# Nanobody mutations at the surface of ribosomal silencing factor RsfS

A tryptophan presents its broad indole ring from a β-strand of the target, ribosomal silencing factor RsfS from Bacteroidota. The site around it combines strand, helix and loop residues, both nonpolar and charged. The binder is a 124-residue nanobody (VHH). All structures and binding effects described here come from computational prediction, not from experiment.

Target sequence: MGKGRKESTGVTDSIVRGLLEKKGEKVALIDLRNIENRICDWFVISHAASTRLVDSLVWSVEDVVRRETGVKPCRIEGRENCIWVLLDYGDILVHIFQKPYREFYDLESLWADGRITFIDDNMEKKG

Starting nanobody: QVQLVESGGGLVQPGGSLRLSCAASGFTFRIYTMGWFRQDPGKEREFVAALNPDGGSTAYADSVKGRFTISRDNAKNTLYLQMNNPKPEDTAVYYCARRLPRADPRSAGGYDYWGQGTQVTVSS

Predicted starting complex, target first:
């Protein structure tokens, strides 16, 4: 048992550094670790103004995380158009958006309390 | 490549049961609301059921409430539809689909990827 620290977010720190190195905007972290039946431990969300800048962020995150931790994402989705790119690091899901689509999908609101909460007028919670 | 592959369809007697499966691959299944739709030839696709990523919220068409149950296993990337007490009017091709975030889960237009479908026939 280590003294004075948790390092459960070491890969998360490298992800954030990669985003900031290429000026990723409005980096947000959503801690899901206290959520029953959680789909992952962390969301990391950022955006850029253009798809070219989104591509730059994706490259930077991959590079920085690889160099600092040795970890590769097990899947990257959406890279072909860079409107919404998902880097799947297992327990950490990185979402990099072109700005208008971040606002449209608004994943922060859907996951705001660190729980899986869908504010869907047309769906009902089970029991 | 996003793929949704339905299976488990077939012939079932009224009052029996049938379980449909949808195997998902090529995307991060666990973050998406998923839905089941059905379609008769010459008609529009009809909403059947939807289920949020963690299984905590559902929507059902009125015609299937109490008889059908949607569920998922995120570890196996699989969506299910348990069809209990089926009726002849439940005869259709059943489709699995992936919902766009914030889209209306009851509208086919809110879904961006679809399976090829599996036929369910309820004998009269």
């Amino acid at each position: 048992m280590g003294k004075g620290r948790k390092e459960s977010t070491g890969v998360t720190d490298s992800i954030v550094r990669g985003l900031l190195e290429k000026k990723g905007e409005k980096v947000a972290l959503i801690d899901l670790r206290n959520i029953e039946n959680r789909i992952c431990d962390w969301f990391v969300i950022s955006h850029a103004a253009s798809t070219r800048l989104v591509d730059s962020l994706v490259w930077s995150v991959e590079d920085v995380v690889r160099r600092e931790t040795g970890v590769k994402p097990c899947r990257i989705e959406g890279r072909e158009n860079c409107i919404w790119v998902l880097l799947d690091y297992g327990d950490i899901l990185v979402h990099i958006f072109q700005k208008p689509y971040r606002e449209f999908y608004d994943l922060e609101s859907l996951w705001a309390d660190g729980r899986i909460t869908f504010i869907d007028d047309n769906m009902e919670k089970k029991g | 490549q996003v793929q949704l592959v339905e299976s488990g369809g077939g012939l079932v007697q009224p009052g029996g049961s049938l379980r449909l499966s949808c195997a998902a691959s090529g995307f991060t299944f666990r973050i998406y609301t998923m839905g089941w739709f059905r379609q008769d030839p010459g008609k529009e696709r009809e909403f059947v059921a939807a289920l949020n990523p963690d299984g905590g919220s559902t929507a059902y068409a009125d015609s299937v409430k109490g008889r059908f149950t949607i569920s998922r296993d995120n570890a196996k990337n699989t969506l299910y539809l348990q069809m209990n007490n089926p009726k002849p009017e439940d005869t259709a091709v059943y489709y699995c689909a992936r919902r766009l975030p914030r889209a209306d889960p009851r509208s086919a237009g809110g879904y961006d990827y679809w399976g090829q479908g599996t036929q369910v026939t309820v004998s009269s």

Residues are numbered sequentially along each chain, without an antibody numbering scheme. Each variant is made from, and compared with, the best design so far.

## 1. D54→I

The binder's D54, in CDR2, rests against target I116. Replacing it with isoleucine is predicted to impair binding severely, and no reliable complex emerges. Although isoleucine might seem suited to a nonpolar neighbor, aspartate often stabilizes tight turns, and the loop may depend on it for its shape.

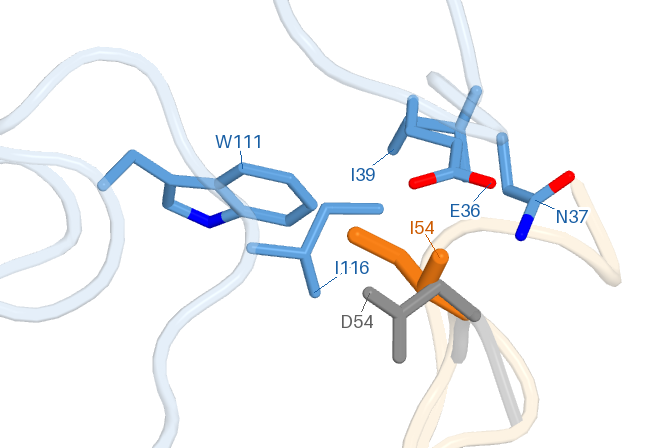
D54→I laid onto the earlier pose near target E36, N37, I39, W111 and I116, with the old side chain gray, the new one orange and target residues blue. The close-ups each come from a single predicted structure, whose polar contacts are dashed; the description keeps to bonds found in a majority of the models.

## 2. Y32→R

This mutation places arginine in CDR1 where a tyrosine lies against target W84. Computed binding goes down sharply, leaving the nanobody without a well-defined position. A flexible, charged chain is probably a poor substitute for a ring that can both meet the tryptophan and support its own loop.

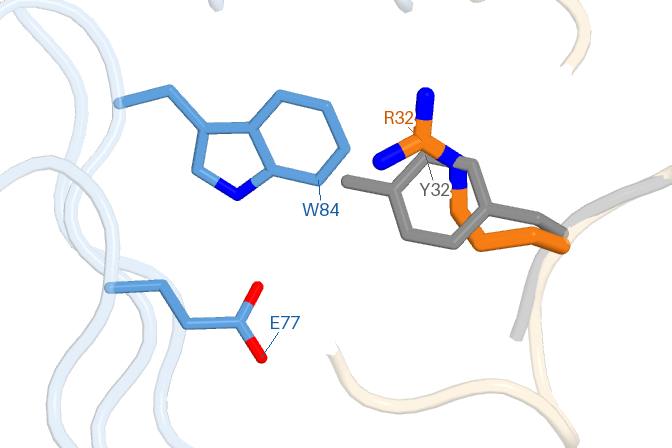
Y32→R laid onto the earlier pose, with target E77 and W84.

## 3. L51→F

L51 of CDR2 only grazes target M123 and K126. Phenylalanine here is predicted to strengthen binding, and the variant becomes the best design so far. F51 makes no consistent contact with the target, but the pose shifts and the binder's R102 gains contact with target F104. The benefit is probably indirect, perhaps arising from altered packing within the nanobody.

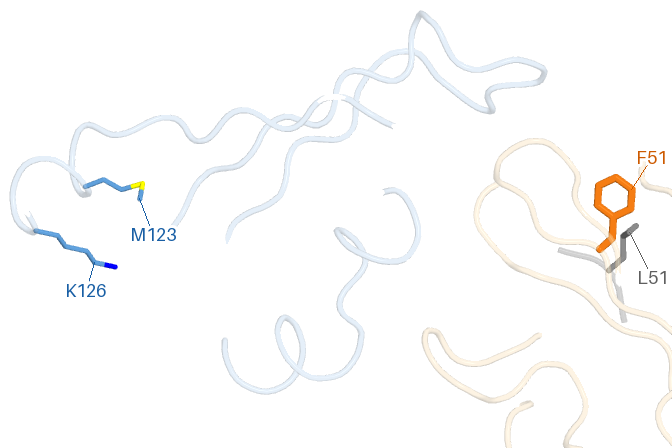
L51→F, with target M123 and K126.

## 4. R30→Y and G55→D

In CDR1, R30 forms a salt bridge with target D88, hydrogen-bonds to the backbone of I39 and G90, and lies against I39 and L93. G55 of CDR2 brushes target E36 and N37. Changing them to tyrosine and aspartate is predicted to be highly damaging, with no dependable pose. Tyrosine cannot supply the salt bridge, and aspartate may strain the turn or repel E36, but the two effects cannot be separated.

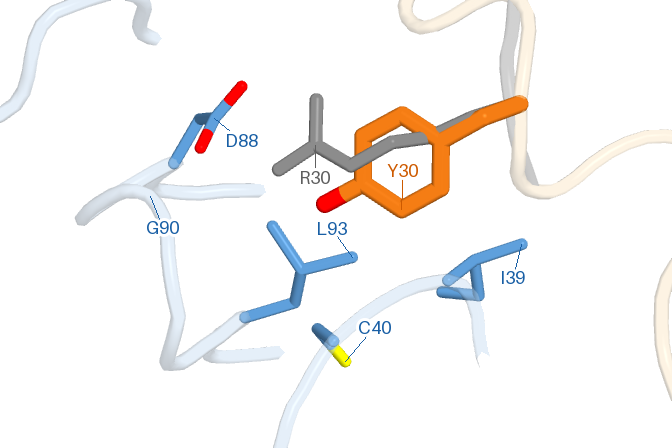
R30→Y laid onto the earlier pose, with target I39, C40, D88, G90 and L93.

## 5. P101→K

Lysine replaces the CDR3 proline that nestles among target W84, Y105 and L107. The change is predicted to weaken binding greatly, and the complex is no longer modelled with confidence. Proline offers a compact nonpolar ring and stiffens the loop. Lysine likely forfeits both properties while bringing charge to a hydrophobic patch.

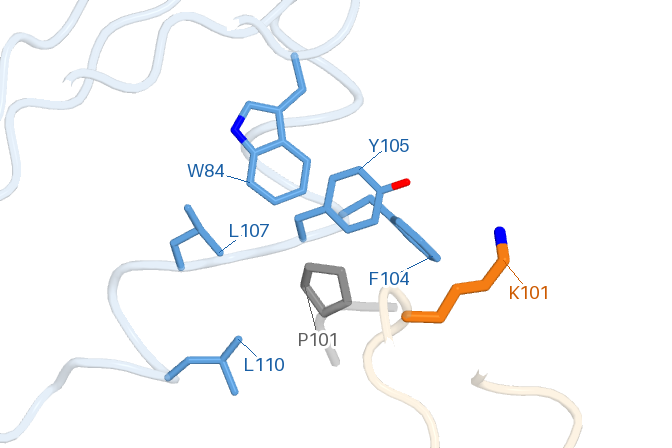
P101→K laid onto the earlier pose, with target W84, F104, Y105, L107 and L110.

## 6. L100→I and P101→L

Two adjacent CDR3 residues change: L100, which lightly contacts target Y105, and P101, which meets W84, Y105 and L107. Computed binding goes far down, and no trustworthy arrangement is found. Together with the lysine result, this suggests that proline's shape matters beyond its hydrophobicity, although the branched I100 could also be responsible.

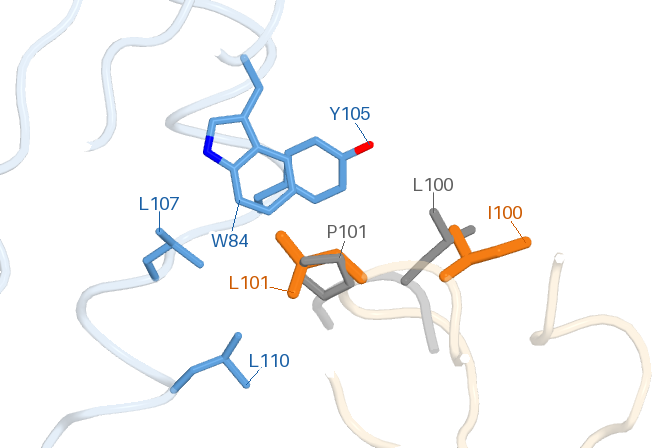
P101→L and L100→I, with target W84, Y105, L107 and L110.

## 7. T28→P

T28 of CDR1 hydrogen-bonds to target E77 through both backbone and side chain, and also touches L86. Proline is predicted to diminish binding drastically, yielding no credible pose. It has neither a backbone NH nor a hydroxyl, so it presumably leaves the glutamate without either hydrogen-bond donor.

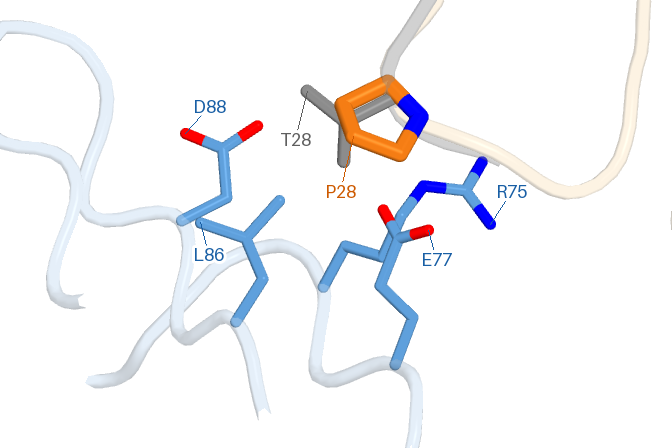
T28→P laid onto the earlier pose, with target R75, E77, L86 and D88.

## 8. R30→G and R102→G

Both arginines become glycine. R30 engages target D88, I39, G90 and L93, while R102 of CDR3 lies along F104 and Y105 and hydrogen-bonds to the F104 backbone. The pair is predicted to impair binding severely, and the docking becomes uncertain. Losing two long side chains and loosening two loops could explain this, though each mutation's share is unknown.

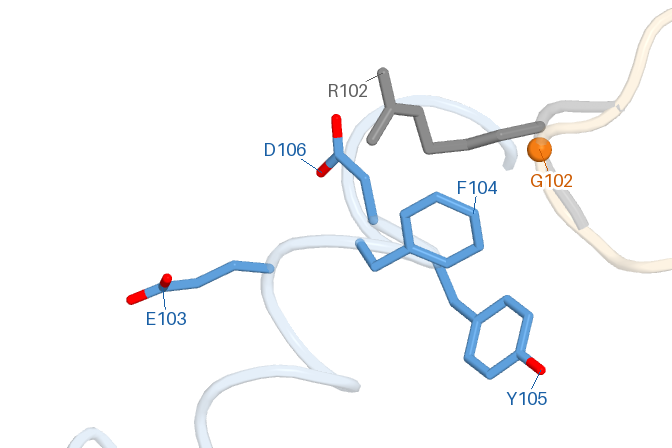
R102→G laid onto the earlier pose, with target E103, F104, Y105 and D106.

## 9. Y32→R

Arginine is tested at position 32 in the design carrying F51, where the tyrosine still contacts target W84. Once more it is predicted to be very damaging, with no settled complex. The agreement between two backgrounds suggests that arginine is locally unsuitable, whether for the contact or for the structure of CDR1.

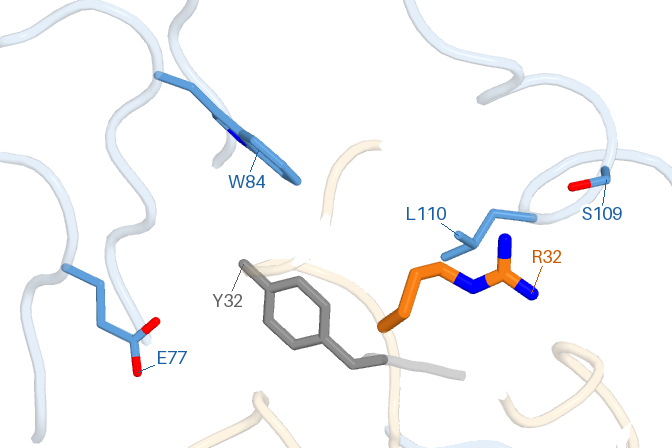
Y32→R, with target E77, W84, S109 and L110.

## 10. R30→Q

Here R30 alone changes, from the arginine that reaches target D88, I39, G90 and L93 to a neutral glutamine. Computed binding goes down steeply, and no reliable pose remains. Glutamine can donate hydrogen bonds but is shorter and uncharged, so arginine's reach and charge appear important. Their loss may also account for variants 4 and 8.

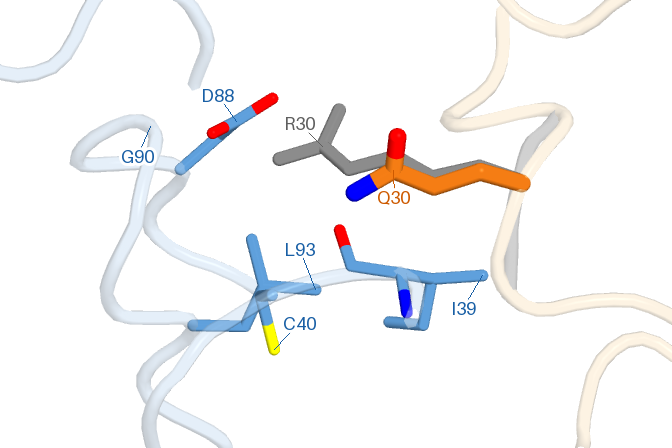
R30→Q laid onto the earlier pose, with target I39, C40, D88, G90 and L93.

## 11. T33→M and G56→R

Neither T33 of CDR1 nor G56 of CDR2 has a persistent target contact in the best design so far. Introducing methionine and arginine is predicted to boost binding, and both are carried forward. R56 forms a salt bridge with target D113, whereas M33 makes no steady contact. The binder's R102 gains a salt bridge with D106 but leaves F104, and its P53 loses contact with W111. The added charge pairing is a plausible cause, but neither mutation is tested alone.

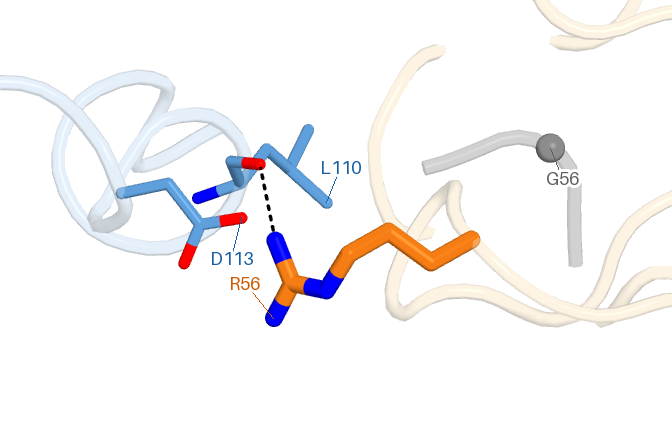
G56→R, with the old binder laid onto the new pose beside target L110 and D113.

## 12. I31→V

I31 of CDR1 sits against target I39, W84 and L86. The smaller valine is predicted to be tolerated, with essentially no change in binding, and is not retained. V31 only skims I39, L86, L93, H95 and W111. Isoleucine's extra carbon thus seems to add little, perhaps because neither residue fills this largely hydrophobic space.

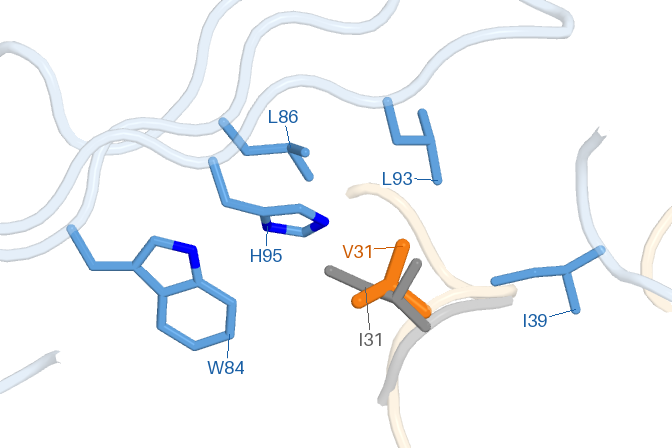
I31→V, with target I39, W84, L86, L93 and H95.

## 13. T28→H

Histidine replaces the threonine that hydrogen-bonds to target E77 and touches L86. This is predicted to weaken binding, so T28 stays. H28 keeps a hydrogen bond to E77, adds one to the W84 backbone and contacts E77, W84 and L86, but its own backbone bond to E77 is gone.

The pose also shifts. The binder's I31, N77 and R102 gain contacts with target H95, R75 and D113, respectively, while its R30, Y32 and R56 lose their I39 packing, W84 contact and D113 salt bridge. The larger ring probably displaces a more favorable arrangement.

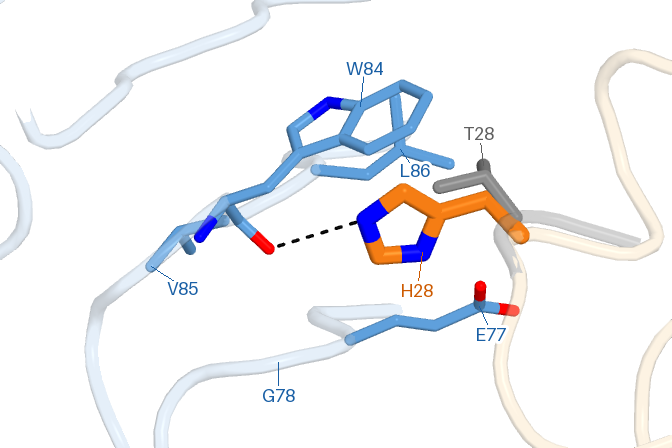
T28→H, with the old binder laid onto the new pose beside target E77, G78, W84, V85 and L86.

## 14. F27→Y and R102→Y

Tyrosine replaces both F27 of CDR1, which is in marginal contact with target R75 and E77, and R102, which lies along Y105, D106 and L110 and pairs with the D106 charge. The combination is predicted to diminish binding greatly, and no convincing complex forms. Losing the salt bridge may contribute, as may adding a hydroxyl to a ring that usually tucks into the nanobody.

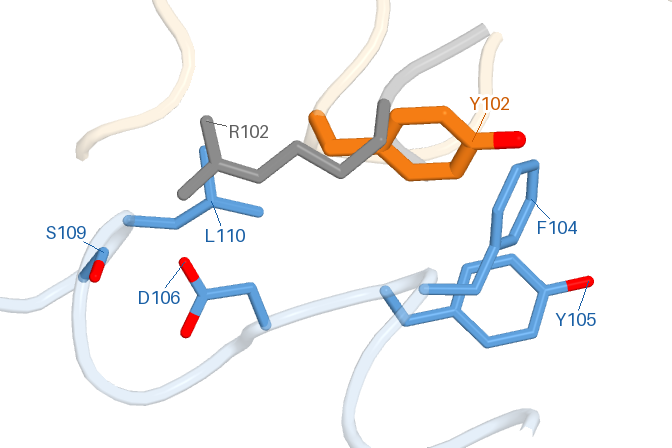
R102→Y, with target F104, Y105, D106, S109 and L110.

## 15. I31→F

Phenylalanine takes the place of the isoleucine that meets target I39, W84 and L86. The mutation is predicted to be advantageous and joins the best design so far. F31 keeps those contacts and extends to F43, L93, H95, L107 and W111. The ring likely fills a pocket that isoleucine and valine leave partly empty, outweighing the loss of the binder's R30 contact with L93 and Y32 contact with W84.

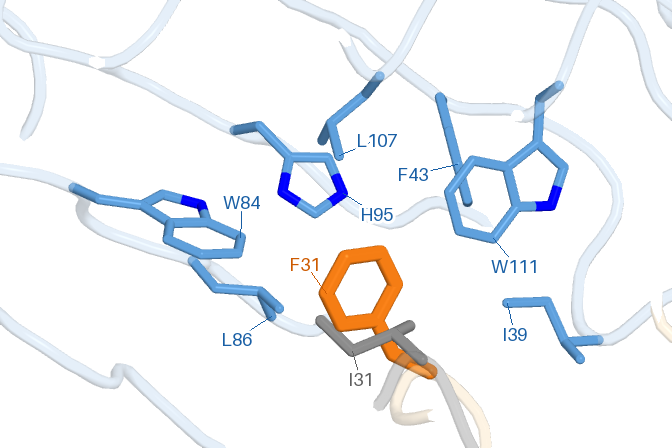
I31→F, with target I39, F43, W84, L86, H95, L107 and W111.

## 16. D54→T

D54, which by now has no lasting contact with the target, becomes threonine. Computed binding goes down markedly, and the pose is indeterminate. Interface contacts do not explain this. Threonine and isoleucine are both uncharged and β-branched, so their similar outcomes fit a role for aspartate in shaping the CDR2 turn.

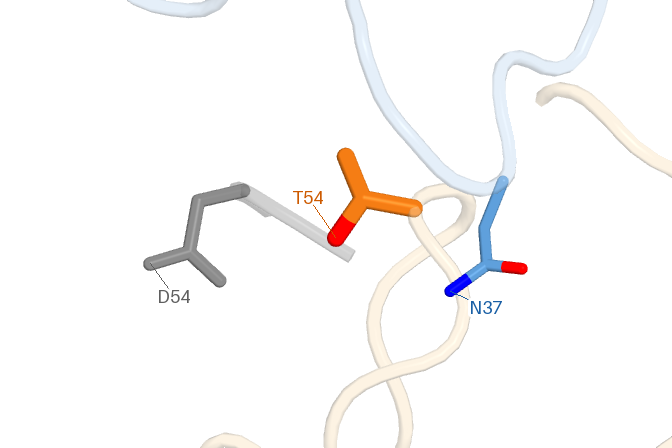
D54→T laid onto the earlier pose, with target N37.

## 17. F31→N and P53→F

Asparagine replaces F31 in the pocket lined by target residues including F43, W84 and W111, and phenylalanine replaces P53 of CDR2, which rests on L110. Together they are predicted to impair binding severely, with no reliable complex. A small polar amide probably suits the pocket poorly, but the bulky F53 could also disrupt CDR2.

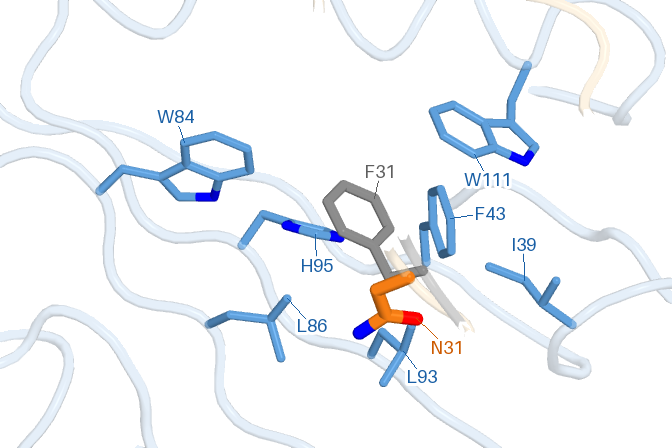
F31→N laid onto the earlier pose, with target I39, F43, W84, L86, L93, H95 and W111.

## The final design and the preferences of the site

The best design overall is variant 15, which carries I31→F, T33→M, L51→F and G56→R. It is predicted to improve binding greatly over the starting nanobody, and its interface is modelled with confidence.

Final nanobody: QVQLVESGGGLVQPGGSLRLSCAASGFTFRFYMMGWFRQDPGKEREFVAAFNPDGRSTAYADSVKGRFTISRDNAKNTLYLQMNNPKPEDTAVYYCARRLPRADPRSAGGYDYWGQGTQVTVSS

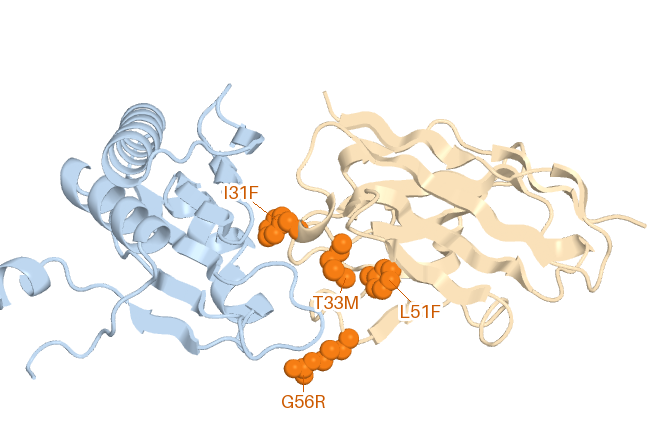
The final complex, with the target pale blue, the binder pale orange and the side chains that differ from the start as orange spheres.

The predictions favor a hydrophobic center, with a large aromatic side chain at binder position 31 in the pocket around target W84 and a compact proline at 101 against W84, Y105 and L107. Beside it, the binder's P53 and R102 rest on the target helix at L110, with R102 also covering Y105 and D106.

Around this center, the predictions favor partners for the target's acidic residues: a small hydrogen-bond donor with a free backbone NH at 28 for E77, arginine at 30 for D88 and the nearby loop backbone, and probably arginine at 56 for D113. F51 and D54 are also preferred despite lacking steady target contacts.

Changes to avoid, according to the same predictions, are proline or histidine at 28, loss of the arginine at 30, arginine at 32, β-branched residues at 54 and lysine at 101. A polar residue at 31 and replacements of P53 or R102 also look unfavorable, although that evidence comes only from paired mutations.